Mutating a minibinder against a peptidase A2 domain-containing protein

The starting design was a 94-residue minibinder that sat along the C-terminal strand of its target, a peptidase A2 domain-containing protein from Sphingobacteriaceae. All structures and binding outcomes described here were predicted by computation, and none came from an assay.

Target sequence: MQKIPLEILELQGDGYHLLVHVELFDKPFKMVLDTGASKTVLDKNTLLHSGISEDKFRNTDILSTGLGTNSMQSFILEIPLFKINDWQLKNFQTAVLDLSSINFAYEQMNFEPVIGVIGGDILRPFGAKIDYSSEILTLRSRKLKFK

Starting binder sequence: GEVKLSDAEIDRLLSAIYHVLNNPGILERTYEVAPGVEVTLRRDVPKEIITLILVSGQEFEFEIVPEDEAPEEEFENKLRSLVKSGEMVFVLAQ

Backbone model:
């Protein structure tokens, strides 16, 4: 069980965002903790601007949720090691989307951009607990045992 | 014929197992862990089990457990032992 500091960011009249510091591709980033998101996603533009090559993105229409003619472009990215403090997730596959709307709001308030959103595909399997008063996220690991 | 996996090939087998563990949407997928050597990993969601299926017909079941129910490194050490001892038999797919 790992206790992870939360950064609570006030969005002037627009509520609060919970941020966590993460590491992927051996580089530090911030991600928004979003209990309303079903899946973890990364922002394409922030990935590219951080030097992560576009040739690591695998094109997929299977993850699109829209109509075939109006589908939002999406990609899959394999993360060899996704770290949040001492909590680690090896070989994590995640979606890459255009999250410019989030980072546009952050830019207007002079905040650093985020690399993405942590969603239910991490929060549920890894037993997330969010404690606003202590500003702590708790995550648990899942392990394998021979039967 | 029977194939003996190198340490790097055992690492690829472990990576395949972790890939299925960490991506719950994968229910069944075949991986190449060495040239011509394939394994299939199947996830049973209700039972919380991942099954490793070898071309030899052998099957090995892994329980998905909370971190406090499994000693650190015990799974990886046992997997390497079974591969190195020949208890897991790897054969060319075709």
């Amino acid at each position: 069980m790992q206790k992870i500091p939360l950064e609570i960011l006030e969005l002037q009249g627009d509520g609060y965002h919970l941020l966590v510091h993460v590491e992927l591709f051996d580089k530090p980033f911030k991600m928004v903790l979003d209990t309303g998101a079903s899946k973890t996603v990364l922002d394409k533009n922030t990935l590219l601007h951080s030097g992560i090559s576009e040739d690591k993105f695998r094109n997929t229409d299977i993850l699109s949720t829209g109509l075939g003619t109006n589908s939002m472009q999406s990609f899959i990215l394999e993360i060899p090691l996704f770290k949040i403090n001492d909590w680690q997730l090896k070989n994590f596959q995640t979606a890459v989307l255009d999250l410019s709307s989030i980072n546009f709001a952050y830019e207007q308030m002079n905040f650093e951009p985020v690399i993405g959103v942590i969603g239910g595909d991490i929060l549920r399997p890894f037993g997330a607990k969010i404690d606003y008063s202590s500003e702590i996220l708790t995550l648990r690991s899942r392990k394998l045992k021979f039967k | 014929g029977e194939v003996k996996l190198s340490d790097a090939e055992i690492d690829r087998l472990l990576s395949a197992i972790y890939h299925v563990l960490n991506n719950p949407g994968i229910l069944e997928r075949t991986y190449e862990v060495a040239p011509g050597v394939e394994v299939t990993l199947r996830r049973d969601v209700p039972k919380e089990i991942i099954t490793l299926i070898l071309v030899s017909g052998q099957e090995f079941e892994f329980e998905i457990v909370p971190e406090d129910e499994a000693p650190e490194e015990e799974f990886e050490n046992k997997l390497r032992s079974l591969v190195k001892s020949g208890e897991m038999v790897f054969v060319l797919a075709q």

The binder's fourth strand paired with the target's lysine-rich tail, with binder Glu61, Glu63 and Val65 making backbone hydrogen bonds to target Lys147, Lys145 and Lys143. Between those lysines, target Leu144 and Phe146 met a largely hydrophobic binder surface that included Leu21, Phe62, Phe75, Leu79, Leu82 and Met88. Nearby, binder Asn22 and Asn23 hydrogen-bonded to the backbone of another target strand.

The first mutant was E69Y+F75V. Binder Glu69, in a loop, had no stable target contact, while Phe75, in the second helix, lay against target Leu144, Lys145 and Phe146. The mutant looked like neither a better nor a worse predicted binder than the start, which stayed in place. Val75 kept the leucine and phenylalanine contacts, and Tyr69 reached target Lys145 and made a backbone hydrogen bond to Lys143. One change may have offset the other.

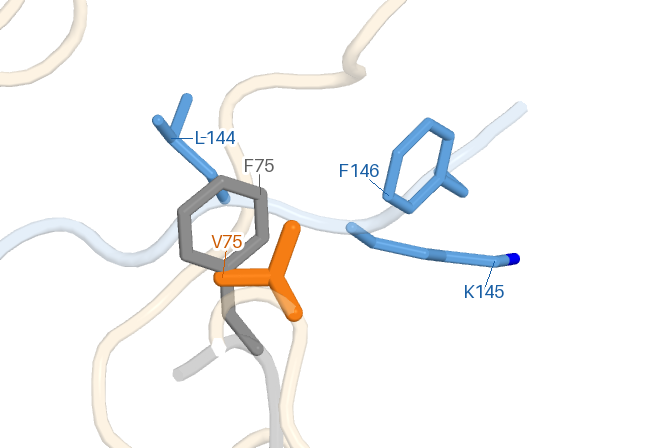
F75V beside target Leu144, Lys145 and Phe146, with the old side chain in gray, the new one in orange and target residues in blue. The close-ups each come from a single predicted structure, whose polar contacts are dashed; the description keeps to bonds found in a majority of the models.

E63D shortened a fourth-strand residue that paired with the backbone of target Lys145 and touched Lys147. Predicted affinity was retained, and the mutation was not adopted. Asp63 made the same contacts, probably because backbone pairing depends little on side-chain length.

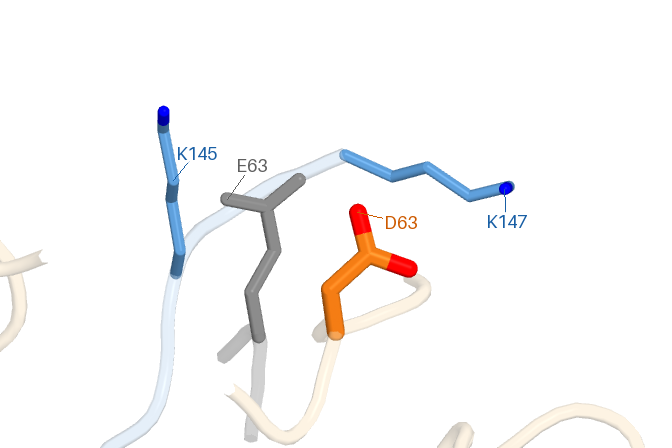
E63D with target Lys145 and Lys147.

In E67N+K78I, the binder's loop residue Glu67 had hydrogen-bonded to target Met1 and Ser141 and touched Lys143, while its second-helix Lys78 had rested on target Phe146. The computed verdict was neutral, so the start stood. Asn67 gave up the side-chain hydrogen bonds but kept the backbone pairing with target Ser141, and Ile78 still met the aromatic ring. The lost bonds may have been worth little.

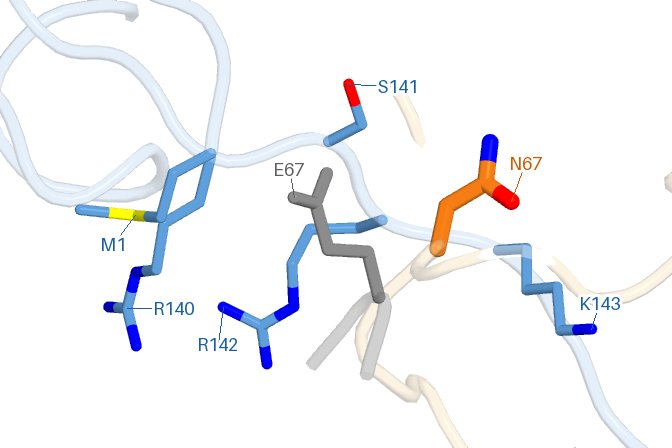
E67N among target Met1, Arg140, Ser141, Arg142 and Lys143.

F75M replaced the binder ring that covered target Leu144, Lys145 and Phe146. The target was predicted to find this mutant an essentially unchanged partner, and it was set aside. Like valine, methionine let go of the lysine and held the two hydrophobic residues, suggesting that a nonpolar side chain here need not be aromatic.

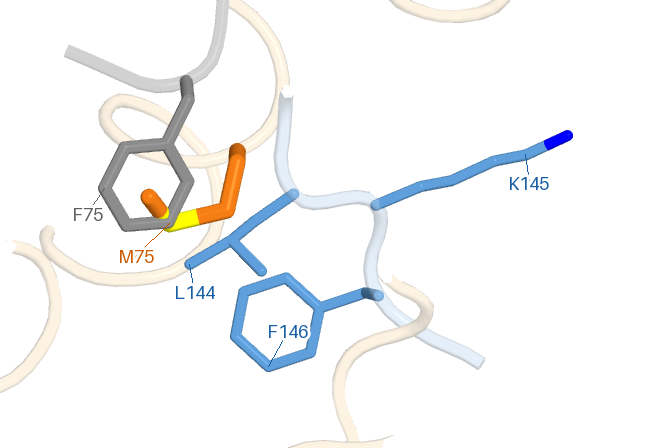
F75M with target Leu144, Lys145 and Phe146.

N23Q+E63Q came next. Binder Asn23, just past the first helix, hydrogen-bonded to the backbone of target Asn91 and Gln93, and binder Glu63 contacted target Lys145 and Lys147. In the prediction, this mutant bound about as well as the start and did not replace it. Gln23 traded the bond to target Asn91 for contact with Phe92, perhaps an even exchange, while Gln63 preserved the strand contacts without a charge.

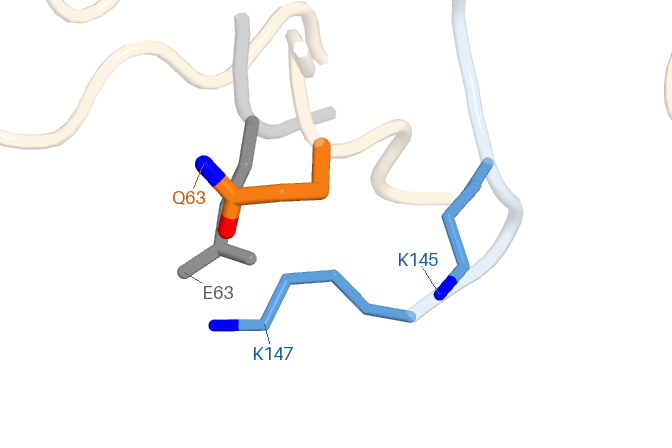
E63Q with target Lys145 and Lys147.

K78E reversed the charge of the second-helix lysine lying against target Phe146. Predicted affinity improved greatly, and this mutant became the best design so far. The new glutamate still touched that ring, while binder Tyr18 gained contact with target Leu144 and binder Asn23 with target Phe92. No salt bridge appeared at the mutated position, so a likely explanation was longer-range attraction to the positively charged tail. That fitted the neutral result of the earlier pair containing uncharged Ile78.

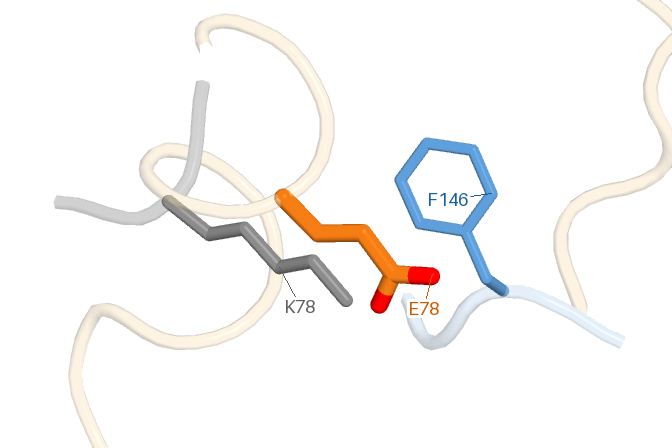
K78E next to target Phe146.

With K78E carried forward, L21Q altered a first-helix leucine that now touched target Arg142 and Leu144. The computed verdict was a large loss. Gln21 kept only the leucine contact, binder Phe62 lost its own contact with that leucine, and binder Arg43 came close to the like-charged target Arg142. A polar amide probably disturbed the hydrophobic packing.

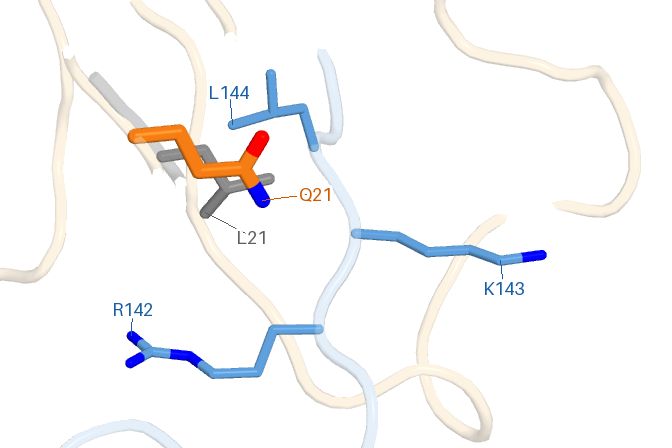
L21Q with target Arg142, Lys143 and Leu144.

F62N changed the fourth-strand ring that nestled against target Leu144 and Phe146. The target was expected to find this mutant a far looser partner than the best design so far. Asn62 still reached both residues, but binder Tyr18 and Phe75 lost touch with target Leu144 and Lys145, respectively. A small polar group presumably buried the hydrophobic pair poorly, even while touching it.

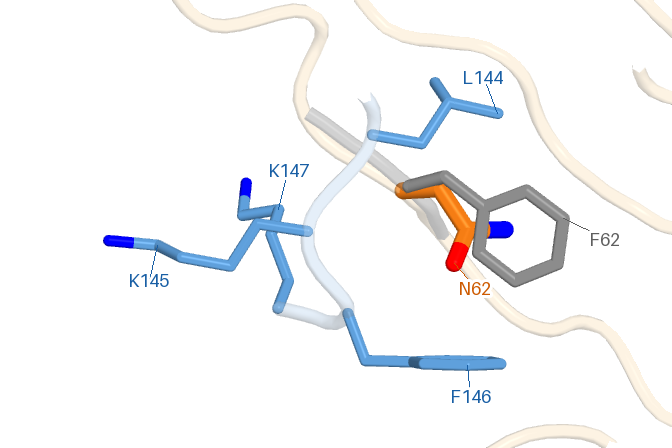
F62N with target Leu144, Lys145, Phe146 and Lys147, the old binder overlaid on the new pose.

In N23H+E61N, binder Asn23 had engaged target Asn91, Phe92 and Gln93, and the fourth-strand Glu61 had paired with and leaned against target Lys147. The mutant looked like a worse predicted binder than the best design so far. His23 lost the hydrogen bond to target Asn91, Asn61 kept only its backbone pairing, and contacts along the first helix were reshuffled. Either mutation could have been responsible, although Gln23 had lost the same bond in a neutral mutant.

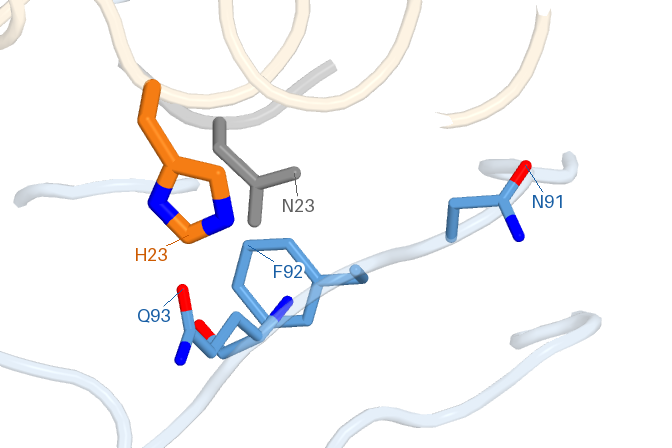
N23H with target Asn91, Phe92 and Gln93.

L21Y+I64K replaced binder Leu21, which touched target Arg142 and Leu144, and the fourth-strand Ile64, which touched the same arginine. Predicted affinity fell far below that of the best design so far. The binder could not be placed reliably, so its new contacts were unknown. Crowding by tyrosine and repulsion between lysine and arginine were both plausible causes.

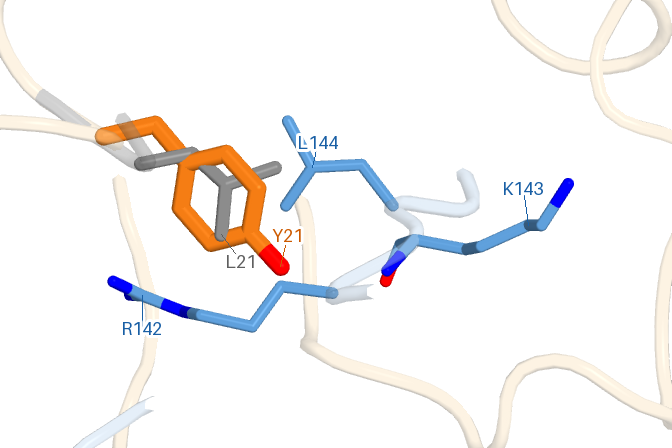
L21Y with target Arg142, Lys143 and Leu144.

E63D was then tried in the K78E background, where binder Glu63 still met target Lys145 and Lys147. The computed verdict was a loss. Asp63 kept the same contacts, which left the decline unexplained. A mutation tolerated in one design had proved costly in a close relative.

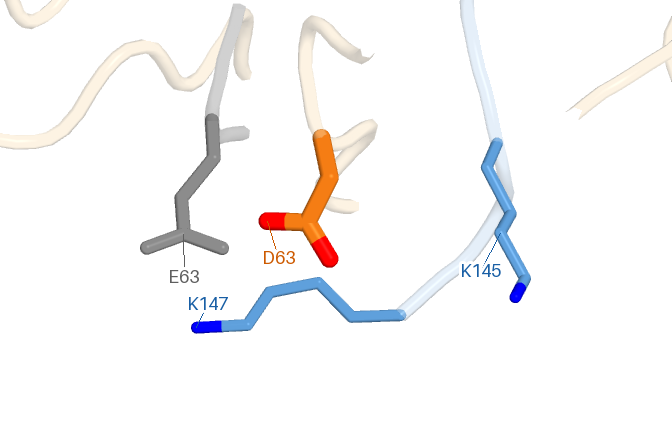
E63D beside target Lys145 and Lys147.

L79F enlarged a second-helix leucine that pressed against target Phe146. The target was predicted to hold this mutant much more loosely than the best design so far. Phe79 still met the ring and binder Pro71 reached target Lys145, but binder Tyr18, His19 and Phe75 lost contacts with target Leu144, Glu78 and Lys145, respectively. The extra bulk may have nudged the binder out of a snug fit.

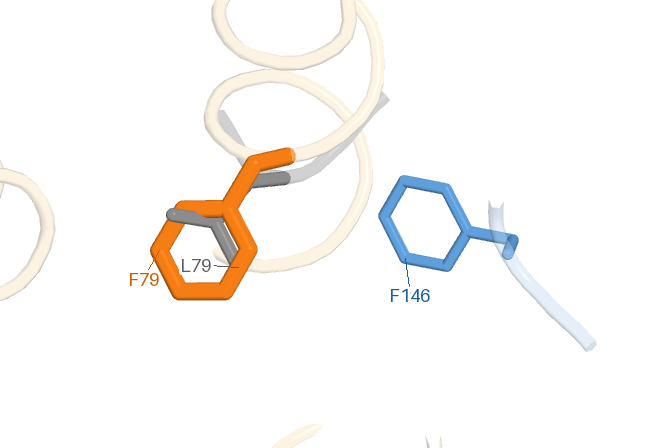
L79F with target Phe146, the old binder overlaid on the new pose.

R29W+M88I changed binder Arg29, a first-strand residue that only grazed target Gln93, and binder Met88, a loop residue against target Phe146. The mutant looked like a much worse predicted binder than the best design so far. Neither new residue made lasting contact, and binder Tyr18 and Leu21 lost contacts, although binder Glu76 gained a salt bridge to target Lys90. Uncovering part of the target's phenylalanine may have hurt, but an effect of the tryptophan could not be excluded.

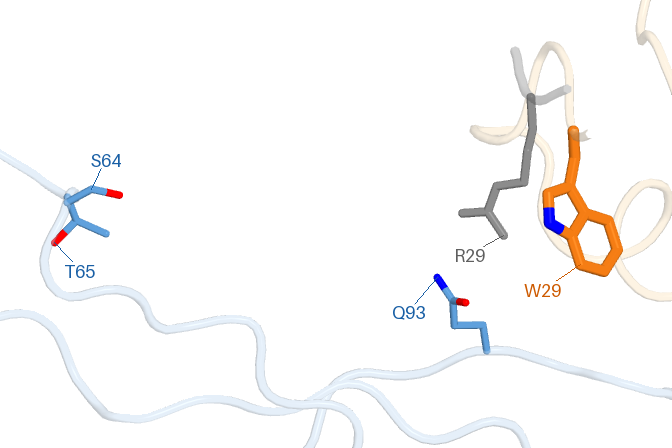
R29W with target Ser64, Thr65 and Gln93.

S15A+D68E changed binder Ser15, in the first helix, and Asp68, in a loop. Neither consistently touched the target at this stage, though Asp68 had formed a salt bridge with target Arg140 at the start. Predicted affinity improved, making this the best design so far, and both mutations were carried forward. Glu68 restored that bridge, Ala15 made no stable contact, and binder Glu48 lost its bridge to target Arg142. Glutamate's longer reach and alanine's preference for helices could each have helped, but they were not tested separately.

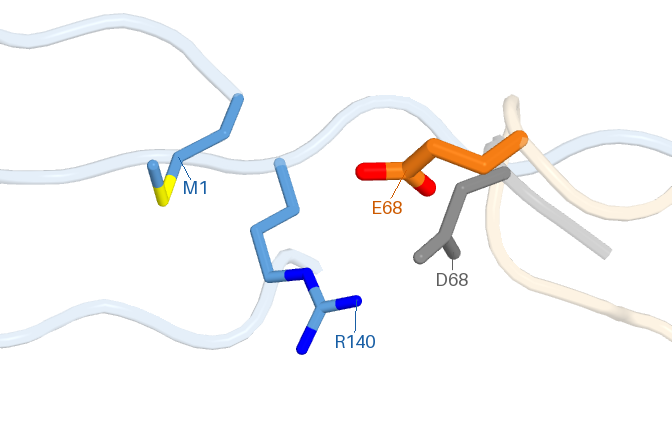
D68E with target Met1 and Arg140.

L21Q+E63D was made on this new background, where binder Leu21 touched target Arg142 and Leu144, and binder Glu63 met target Lys145 and Lys147. The computed verdict was a loss. Gln21 stayed against the leucine and hydrogen-bonded to the arginine's backbone, and Asp63 kept its contacts. Binder Glu48 regained its bridge, while Val65 stopped leaning on target Lys143. Each mutation had already been unfavorable alone in the K78E design, and the new polar contacts apparently did not compensate.

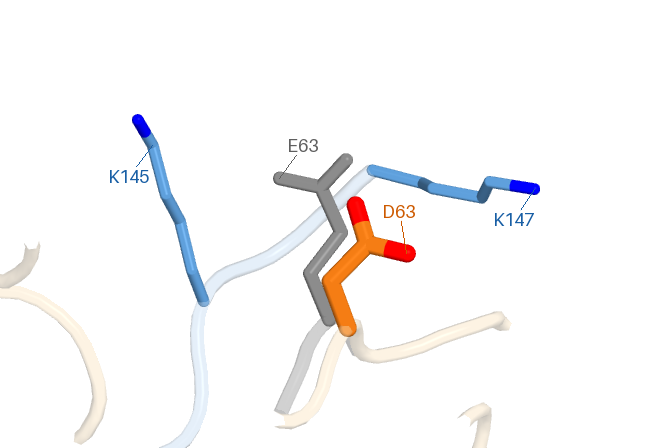
E63D near target Lys145 and Lys147.

In N23S+I49H, binder Asn23 had contacted target Asn91, Phe92 and Gln93, and the third-strand Ile49 had lain along target Lys147. The target was expected to find this mutant a far looser partner than the best design so far. Ser23 kept only the hydrogen bond to target Gln93, and His49 still touched the lysine, though binder Glu63 no longer did. Serine may have been too short, or histidine a poor match for the lysine's hydrocarbon stem.

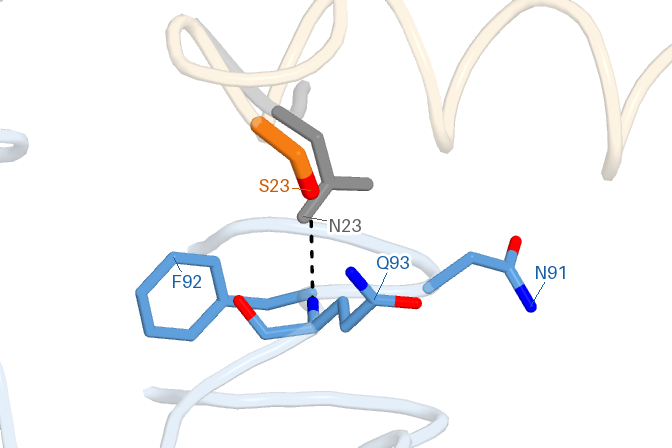
N23S with target Asn91, Phe92 and Gln93.

F75K+L79N put polar residues into the second helix, where Phe75 had covered target Leu144, Lys145 and Phe146, and binder Leu79 had touched the last of these. The mutant looked like a far worse predicted binder than the best design so far. No trustworthy arrangement of the complex emerged. Losing both hydrophobic side chains probably damaged the binding surface, the binder's own core, or both.

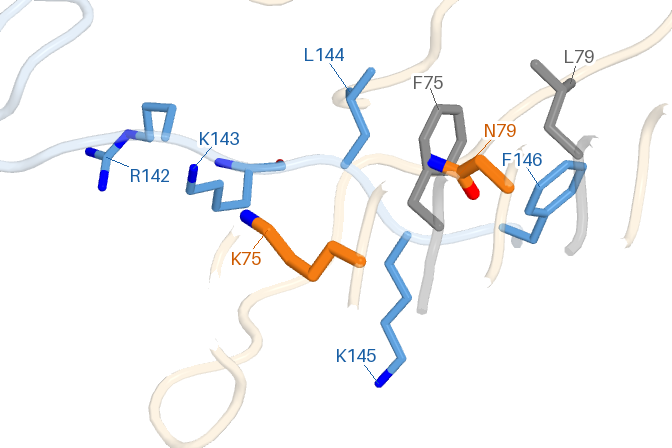
F75K+L79N overlaid on the earlier design's pose, with target Arg142, Lys143, Leu144, Lys145 and Phe146.

The best design overall was S15A+D68E+K78E. It was predicted to bind far better than the start, with a confidently modelled interface.

Final binder sequence: GEVKLSDAEIDRLLAAIYHVLNNPGILERTYEVAPGVEVTLRRDVPKEIITLILVSGQEFEFEIVPEEEAPEEEFENELRSLVKSGEMVFVLAQ

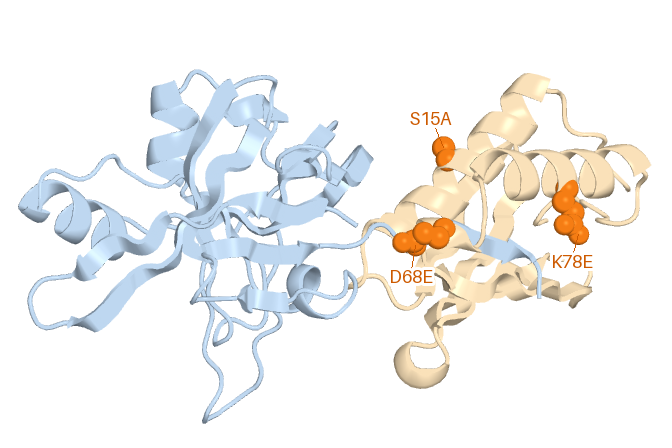
The whole final complex, with the target in pale blue, the binder in pale orange and the side chains that differ from the start as orange spheres.

Taken together, the predictions favored a binder that paired with the target's tail through the backbone of positions 61, 63 and 65 and enclosed target Leu144 and Phe146 in well-fitted hydrophobic side chains. On the binder, that meant keeping Leu21, Phe62 and Leu79, and probably Met88, while position 75 accepted methionine as well as phenylalanine. Asparagine at binder position 23 anchored a second target strand, and glutamine was tolerated there in one double mutant.

Around this core, the predictions favored acidic residues facing the basic tail, most clearly glutamate at binder position 78, and also glutamate at 68 when accompanied by alanine at 15. They argued against polar residues in the hydrophobic cluster, extra bulk at position 79 and, once K78E was present, shortening Glu63.